Client: What is the target?

Consultant: It is a VapC family toxin of a type II toxin-antitoxin system, from the archaeal TACK group.

Client: Here is its sequence: MRILIDTDKLISIEKGEEELPEDECFVSIITVYEFIRGRKDFLKAKKLIEEIAVSLDVDNKVIAKATEIWRTLKKEGQLIDDRDLLIGATAIVYDLHLYTGNKEHFERLQPFGLKLYTPIASQLKPEDENKTSTSTL

And here is the starting binder, a 73-residue miniprotein: QRRFEELVEAAREIFEKFSEKGKPLTDFEIAAIISEIIEKFEGGDDDGDDEEKKARRRFYIREMLKIFRQLMR

Predicted structure:
Amino acid sequence: MRILIDTDKLISIEKGEEELPEDECFVSIITVYEFIRGRKDFLKAKKLIEEIAVSLDVDNKVIAKATEIWRTLKKEGQLIDDRDLLIGATAIVYDLHLYTGNKEHFERLQPFGLKLYTPIASQLKPEDENKTSTSTL
Amino acid sequence: QRRFEELVEAAREIFEKFSEKGKPLTDFEIAAIISEIIEKFEGGDDDGDDEEKKARRRFYIREMLKIFRQLMR
Repeated sequence: MRILIDTDKLISIEKGEEELPEDECFVSIITVYEFIRGRKDFLKAKKLIEEIAVSLDVDNKVIAKATEIWRTLKKEGQLIDDRDLLIGATAIVYDLHLYTGNKEHFERLQPFGLKLYTPIASQLKPEDENKTSTSTL
Repeated sequence: QRRFEELVEAAREIFEKFSEKGKPLTDFEIAAIISEIIEKFEGGDDDGDDEEKKARRRFYIREMLKIFRQLMR
């Protein structure tokens, strides 16, 4: 599986709250920026991210896809934040499963082909068992 | 041979840091140690040159991370 890691999950992985997926991992350049911008040693952080995941630019294909989606959503009165749109469009263009804790932010993109990633550990455990304790395993 | 020496040095650093912390290292902490050790053996300056070299380094770091994650469980 090919996984696009959103900023919140990248932070959770850094904190040890989530595991880095063993699947092939990608990050948008937007996520790289959001992750490093508040750090004193941001060049070292950027290098480390790029050593564990493929960094994807917001290229012309992503812009074209995002624009198509934006125009549809605008007609429906359903616009979403630009960063969410660009992240989602990246996942659609490159056929990646988006790993995010903000799944509700991305629901409007699923009709356009956005796929969401669920970790194997979450698939094996009922979600209600995980809400009150992080160490039930 | 260099990869074996990198693995041995990485294992030593990981267990040293684990002992100091008293808790399991996160995936980022392990990856950071591996990255620093690879850089020590390679001289550290090839990361801007070739996308194939970057991809091979990423693959190696990811494989070592998988190994060490299993060892730390």

Where does it sit?

Consultant: Its second and third helices face a hydrophobic patch including target Ile13, Phe35, Leu48 and Ile52. Nearby are the target's charged Lys44, Lys47 and Glu51, and a loop from Glu19 to Asp23. Every structure and binding outcome here is computed, with nothing measured.

Client: What does binder Phe28 to Met do in the first trial?

Consultant: It ranks about the same, so the start remains the best design so far. From the second helix, Phe28 packs against target Leu10, Ile13, Glu14, Phe35, Leu48 and Ile52. Methionine loses Leu10 and Phe35 but keeps the rest, apparently enough hydrophobic contact.

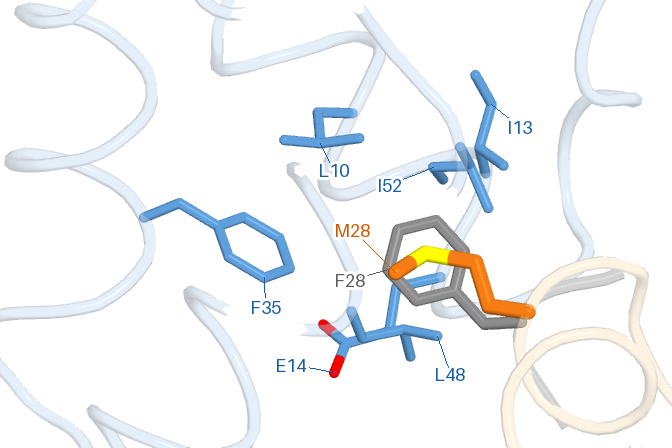
Phe28 to Met near target Ile13, Phe35, Leu48 and Ile52, with the old side chain gray, the new one orange and target residues blue. Dashes in these pictures mark polar contacts in a single prediction; the description keeps to bonds found in a majority of the models.

Client: And Ser35 to Gly, Glu36 to Ala and Arg57 to Ser together?

Consultant: The ranking holds level, and they are not kept. Binder Ser35 loses its hydrogen bond to target Glu51, while Glu36 and Arg57 lose salt bridges to target Lys44 and Glu51. These polar links look dispensable, though removing Arg57 may also relieve repulsion from target Lys47.

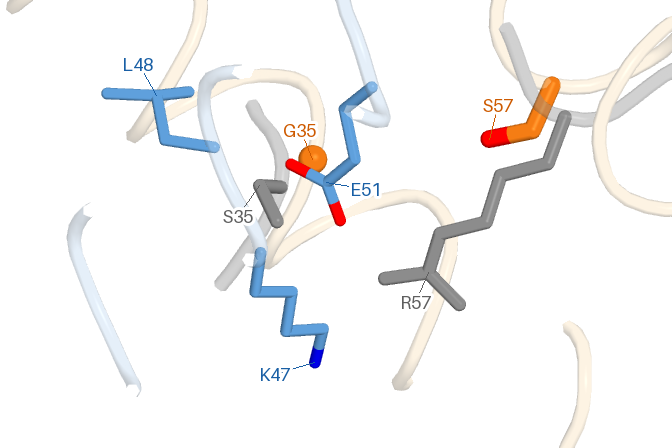
Arg57 to Ser and Ser35 to Gly beside target Lys47, Leu48 and Glu51.

Client: What about Pro24 to Glu?

Consultant: This ranks higher and becomes the best design so far, so Glu24 carries forward. Neither residue makes steady target contact from this binder loop, leaving the gain unexplained by the contacts.

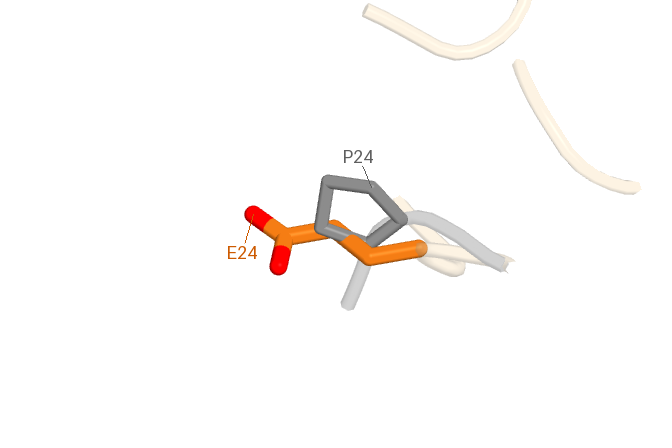
Pro24 to Glu, with no target residue close enough to draw.

Client: Next are Phe15 to Tyr, Thr26 to Ser and Lys66 to Arg.

Consultant: The set is expected to hurt and is dropped. Binder position 15 stays off the interface, and Arg66 only grazes target Glu22, where lysine packed. Binder Thr26 rested on target Gly16, whereas serine hydrogen-bonds to the Glu14 backbone. This trial cannot separate their effects.

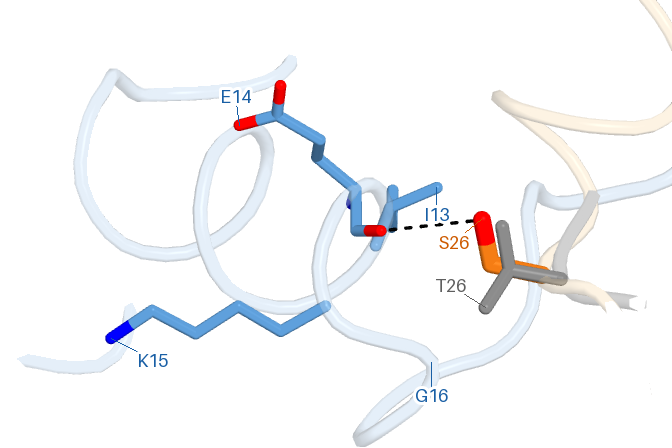
Thr26 to Ser beside target Glu14 and Gly16.

Client: How do Asp27 to Glu, Phe28 to Gly and Glu39 to Gln fare?

Consultant: They rank far lower, and the binder has no reliable placement. Previously, binder Asp27 hydrogen-bonded to the target's Leu20 backbone, Phe28 filled the hydrophobic patch and Glu39 paired with target Lys47. Glycine leaves nothing to fill that patch, a plausible cause, although the other substitutions may contribute.

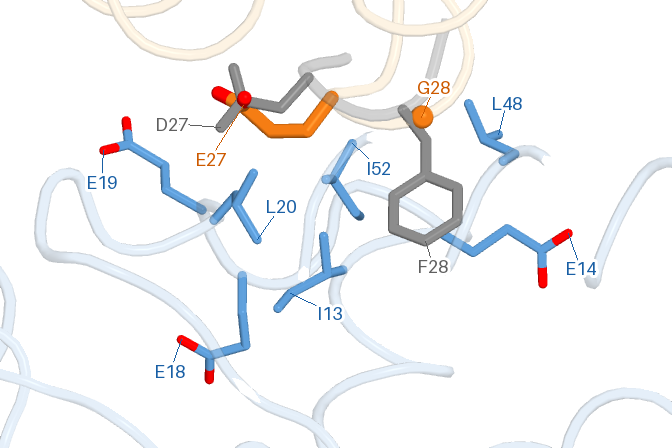
Phe28 to Gly and Asp27 to Glu near target Ile13, Leu20, Leu48 and Ile52.

Client: What does Thr26 to Ser do alone?

Consultant: It ranks lower. Again this loop residue trades packing on target Gly16 for a hydrogen bond to the Glu14 backbone. As in the earlier combination, binder Phe28 loses target Leu10 and Ile13, though here it gains Ile49. Threonine's methyl group may help seat the loop and the nearby ring.

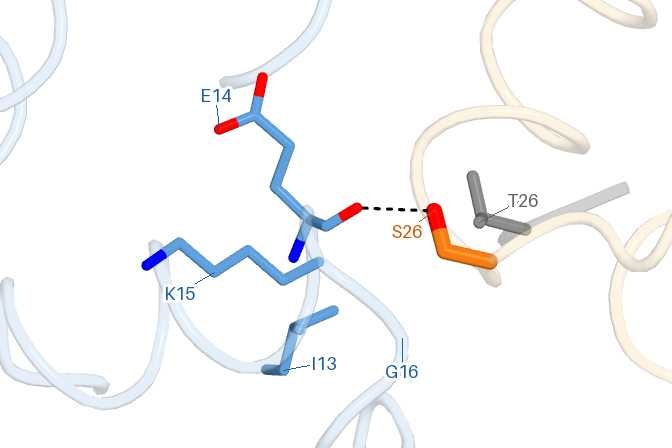
Thr26 to Ser next to target Ile13, Glu14 and Gly16.

Client: Suppose Asp27, Phe28 and Arg57 each change to Tyr?

Consultant: That is expected to hurt. Binder Tyr27 lies against target Glu19 and Leu20 without aspartate's backbone hydrogen bond. Tyr28 keeps target Glu14, Phe35 and Leu48 but loses Leu10, Ile13 and Ile52, perhaps because its hydroxyl suits a hydrophobic patch poorly. Tyr57 touches target Glu51 without a salt bridge. No single tyrosine can be blamed.

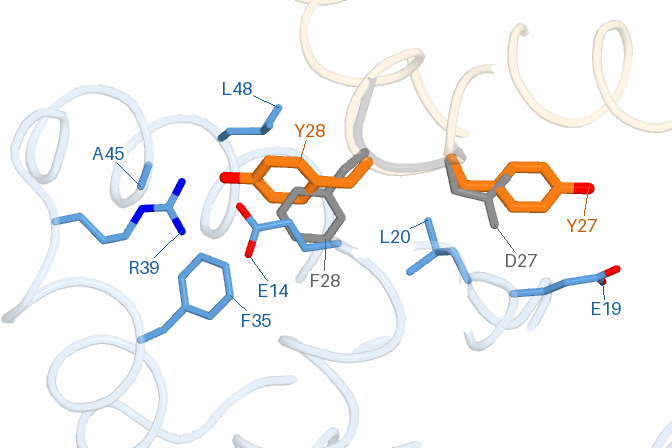
Phe28 to Tyr and Asp27 to Tyr near target Glu19, Leu20, Phe35 and Leu48.

Client: And Glu39 to Asp, Arg58 to Lys and Arg69 to Phe?

Consultant: This design ranks lower. Binder Asp39 preserves the salt bridge to target Lys47. On the third helix, Arg58 hydrogen-bonded to the target's Glu50 backbone and lay along Glu51 through Val54, while lysine just brushes Glu50. Phe69 packs on target Leu20, giving up arginine's hydrogen bond to that backbone and its salt bridge to Glu22. Binder Arg73 picks up both links.

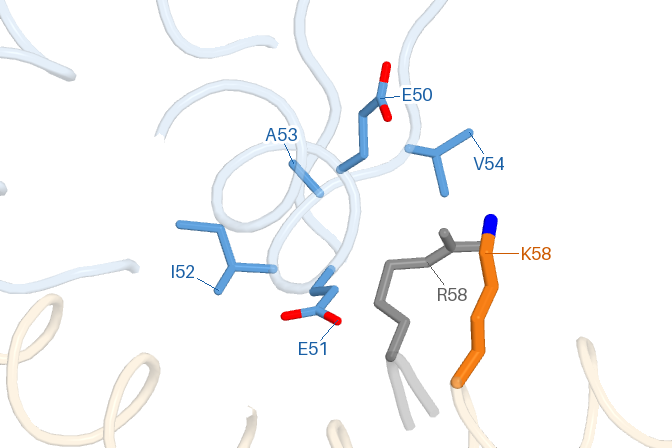
Arg58 to Lys beside target Glu50 through Val54.

Client: What about Arg69 to Phe by itself?

Consultant: Alone, it ranks far lower. The ring rests on target Glu22 but can supply neither the salt bridge nor the hydrogen bond to Leu20. Binder Arg62 also loses its bond to the target's Ile52 backbone. Arg73 does not replace the missing links this time, which may explain the steeper fall.

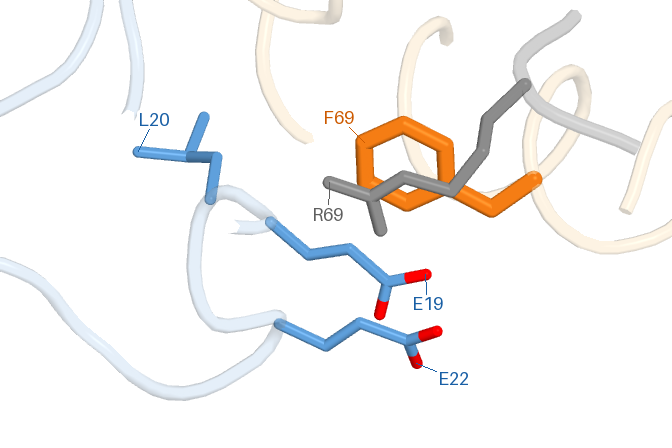
Arg69 to Phe near target Glu19, Leu20 and Glu22.

Client: How does Val8 to Thr fare?

Consultant: It is expected to hurt. Neither side chain makes steady target contact from the binder's first helix, so the interface offers no explanation. A polar hydroxyl might disturb the binder's own packing.

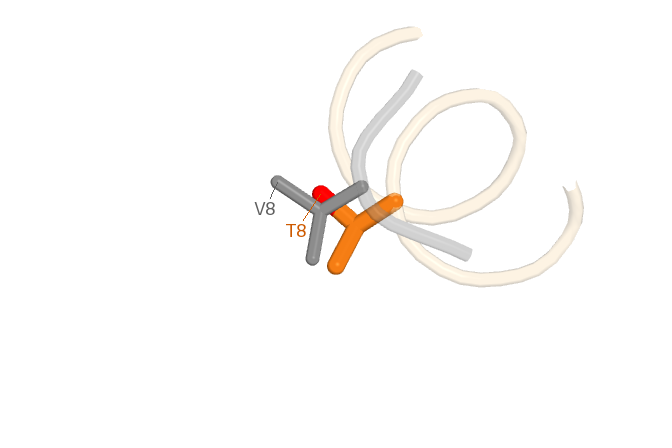
Val8 to Thr, with the old binder laid onto the new pose and no target residue close enough to draw.

Client: What happens with Phe28 to Trp, Ser35 to Ala and Lys66 to Arg?

Consultant: The ranking is essentially unchanged, and none is kept. Binder Trp28 exchanges target Leu10 and Ile13 for Ala45 and Ile49, so the patch seems to have room for a larger ring. Ala35 cannot hydrogen-bond to target Glu51, and Arg66 packs on target Glu22 as lysine did.

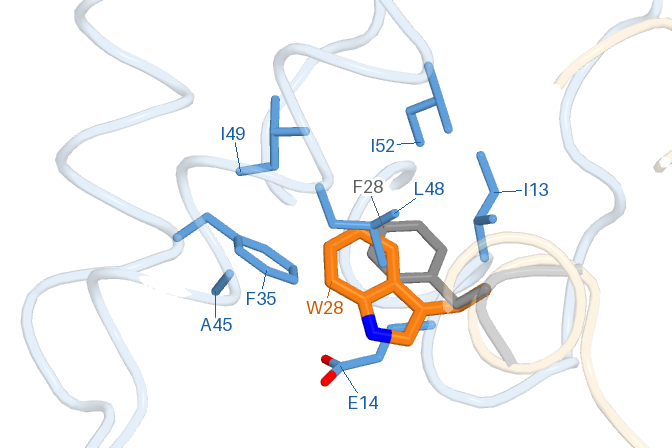
Phe28 to Trp among target Phe35, Ala45, Leu48, Ile49 and Ile52.

Client: And Ala32 to Met?

Consultant: No real change is expected, so alanine stays. It packs on target Leu48 from the binder's second helix, while the longer methionine only skims that residue. The extra length seems to add no useful packing here.

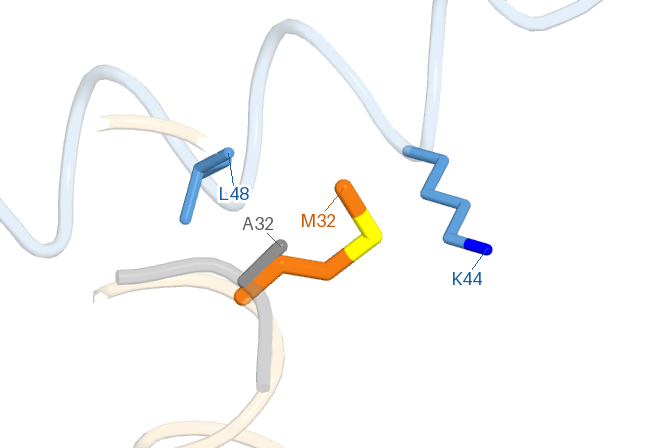
Ala32 to Met near target Lys44 and Leu48.

Client: What if Ala32 to Met comes with Arg58 to Val and Leu65 to Phe?

Consultant: That ranks far lower. Binder Met32 packs on target Leu48, and Phe65 presses on target Leu20, which leucine hardly reached. Val58 retains only target Glu51, losing the Glu50 backbone bond and the contacts from Ile52 to Val54. Since Met32 alone was neutral, losing arginine's reach is a likely cause, but Phe65 could share the blame.

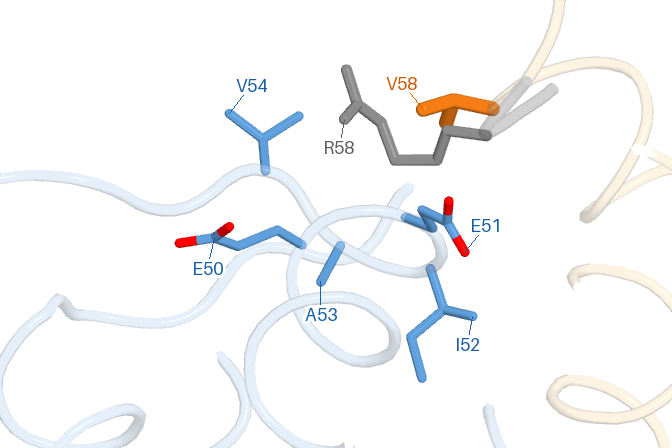
Arg58 to Val beside target Glu50 through Val54.

Client: What does Arg3 to Glu do?

Consultant: It ranks about level and is not adopted. Neither residue contacts the target steadily from the first helix. Binder Arg62 loses its bond to the target's Ile52 backbone, without evident cost.

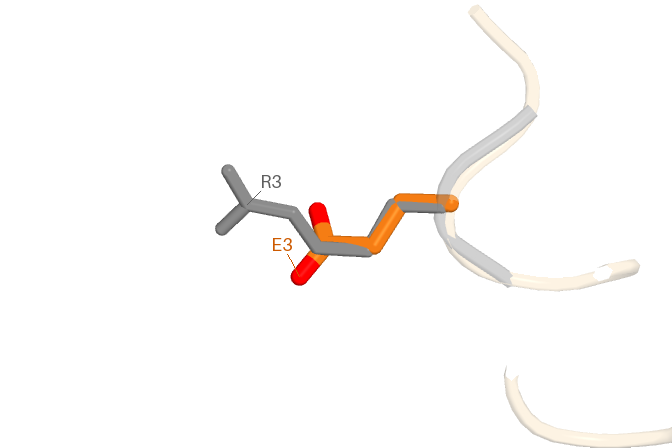
Arg3 to Glu, with no target residue close enough to draw.

Client: How about Arg57 to His, Arg62 to Gln and Leu65 to Phe?

Consultant: Together they are expected to hurt. Binder His57 hydrogen-bonds to target Glu51 in place of a salt bridge, and Phe65 again meets target Leu20. Arg62 packed on target Leu20, Cys25 and Ile52 and hydrogen-bonded to the backbones of Pro21, Glu22, Asp23 and Ile52. The shorter, neutral glutamine holds none of these, which probably matters, though this trial does not isolate it.

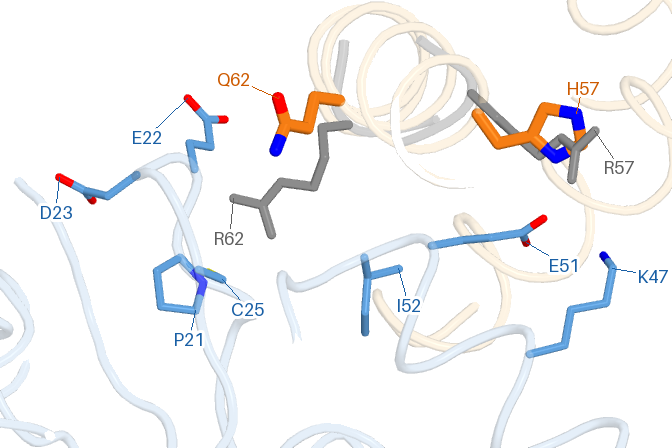
Arg62 to Gln and Arg57 to His near target Pro21, Glu22, Asp23, Glu51 and Ile52.

Client: And Ser19 to Lys, Phe28 to Trp and Ala32 to Met?

Consultant: These are expected to help, and all carry forward into the best design so far. Binder Trp28 again reaches target Ala45 and Ile49 in place of Leu10 and Ile13. Met32 packs on target Lys44, whereas alanine met Leu48, and binder Leu65 settles against target Leu20. Lys19, like serine, makes no steady contact from the first helix. Trp28 and Met32 each appeared in trials that ranked level, so the gain could come from their pairing, from Lys19 or from both.

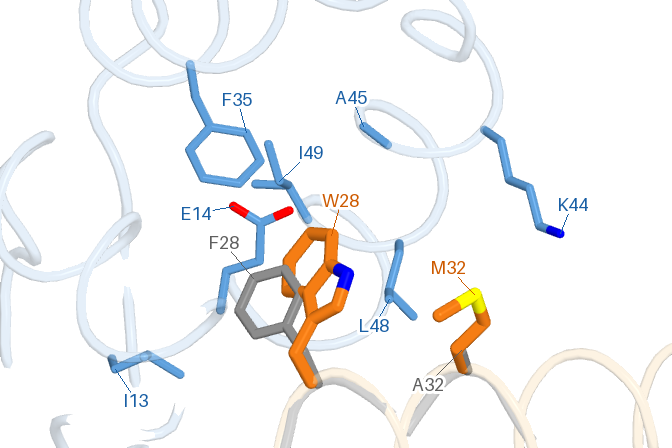
Phe28 to Trp and Ala32 to Met near target Phe35, Lys44, Ala45, Leu48 and Ile49.

Client: What about Trp28 to Lys, Ala31 to Phe and Arg69 to Met?

Consultant: They rank far lower, with no dependable docking position, and are dropped. Lysine puts a charge where binder Trp28 filled the hydrophobic patch. Phenylalanine may crowd target Leu48 and Ile52, which Ala31 lightly touched. Methionine cannot reproduce Arg69's polar links to target Leu20 and Glu22. Any of these could contribute.

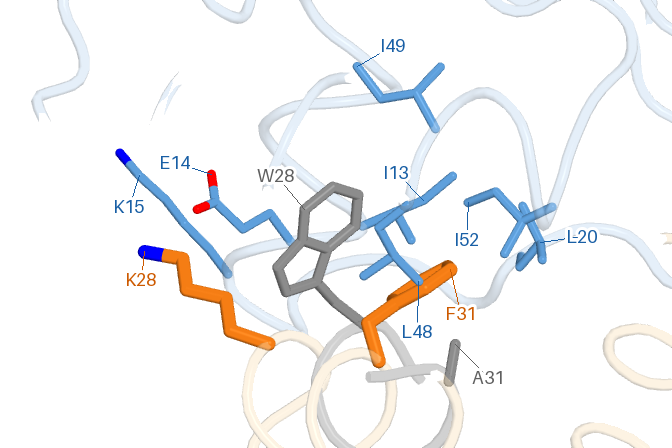
Trp28 to Lys and Ala31 to Phe near target Ile13, Leu48 and Ile52, with the variant laid onto the earlier design's pose.

Client: Which design is best overall?

Consultant: The one combining Ser19 to Lys, Pro24 to Glu, Phe28 to Trp and Ala32 to Met. It ranks far higher than the start, with a confidently predicted interface.

Its sequence is: QRRFEELVEAAREIFEKFKEKGKELTDWEIAMIISEIIEKFEGGDDDGDDEEKKARRRFYIREMLKIFRQLMR

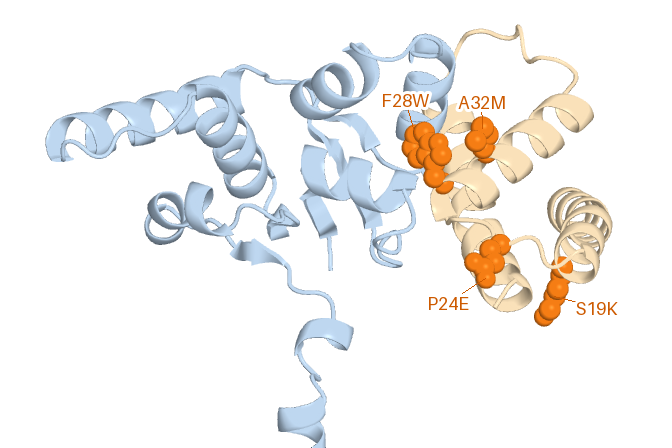
The final complex, with the target pale blue, the binder pale orange and side chains that differ from the start as orange spheres.

Client: So what does this target want from a binder?

Consultant: The predictions favor a large hydrophobic side chain at binder position 28, against target Leu48 and Ile52. Phenylalanine, methionine and tryptophan all fit, while designs with glycine, lysine or tyrosine there rank lower, always alongside other substitutions.

They also favor arginines along the third helix, whose length and hydrogen-bond donors suit the target's exposed backbone and acidic loop. Arg58 follows target Glu50 through Val54, Arg62 links the loop to Ile52, and Arg69 holds Leu20 and Glu22. Only Arg69 was replaced alone, so its case is clearest.

Elsewhere in the binder, the predictions favor Thr26 over serine, Val8 over threonine and Glu24 over proline, the latter two without steady target contact. Polar contacts from positions 35, 36 and 57 appear negotiable. The main things to avoid are emptying the hydrophobic patch, putting a charge into it, and replacing those three arginines with shorter or nonpolar side chains.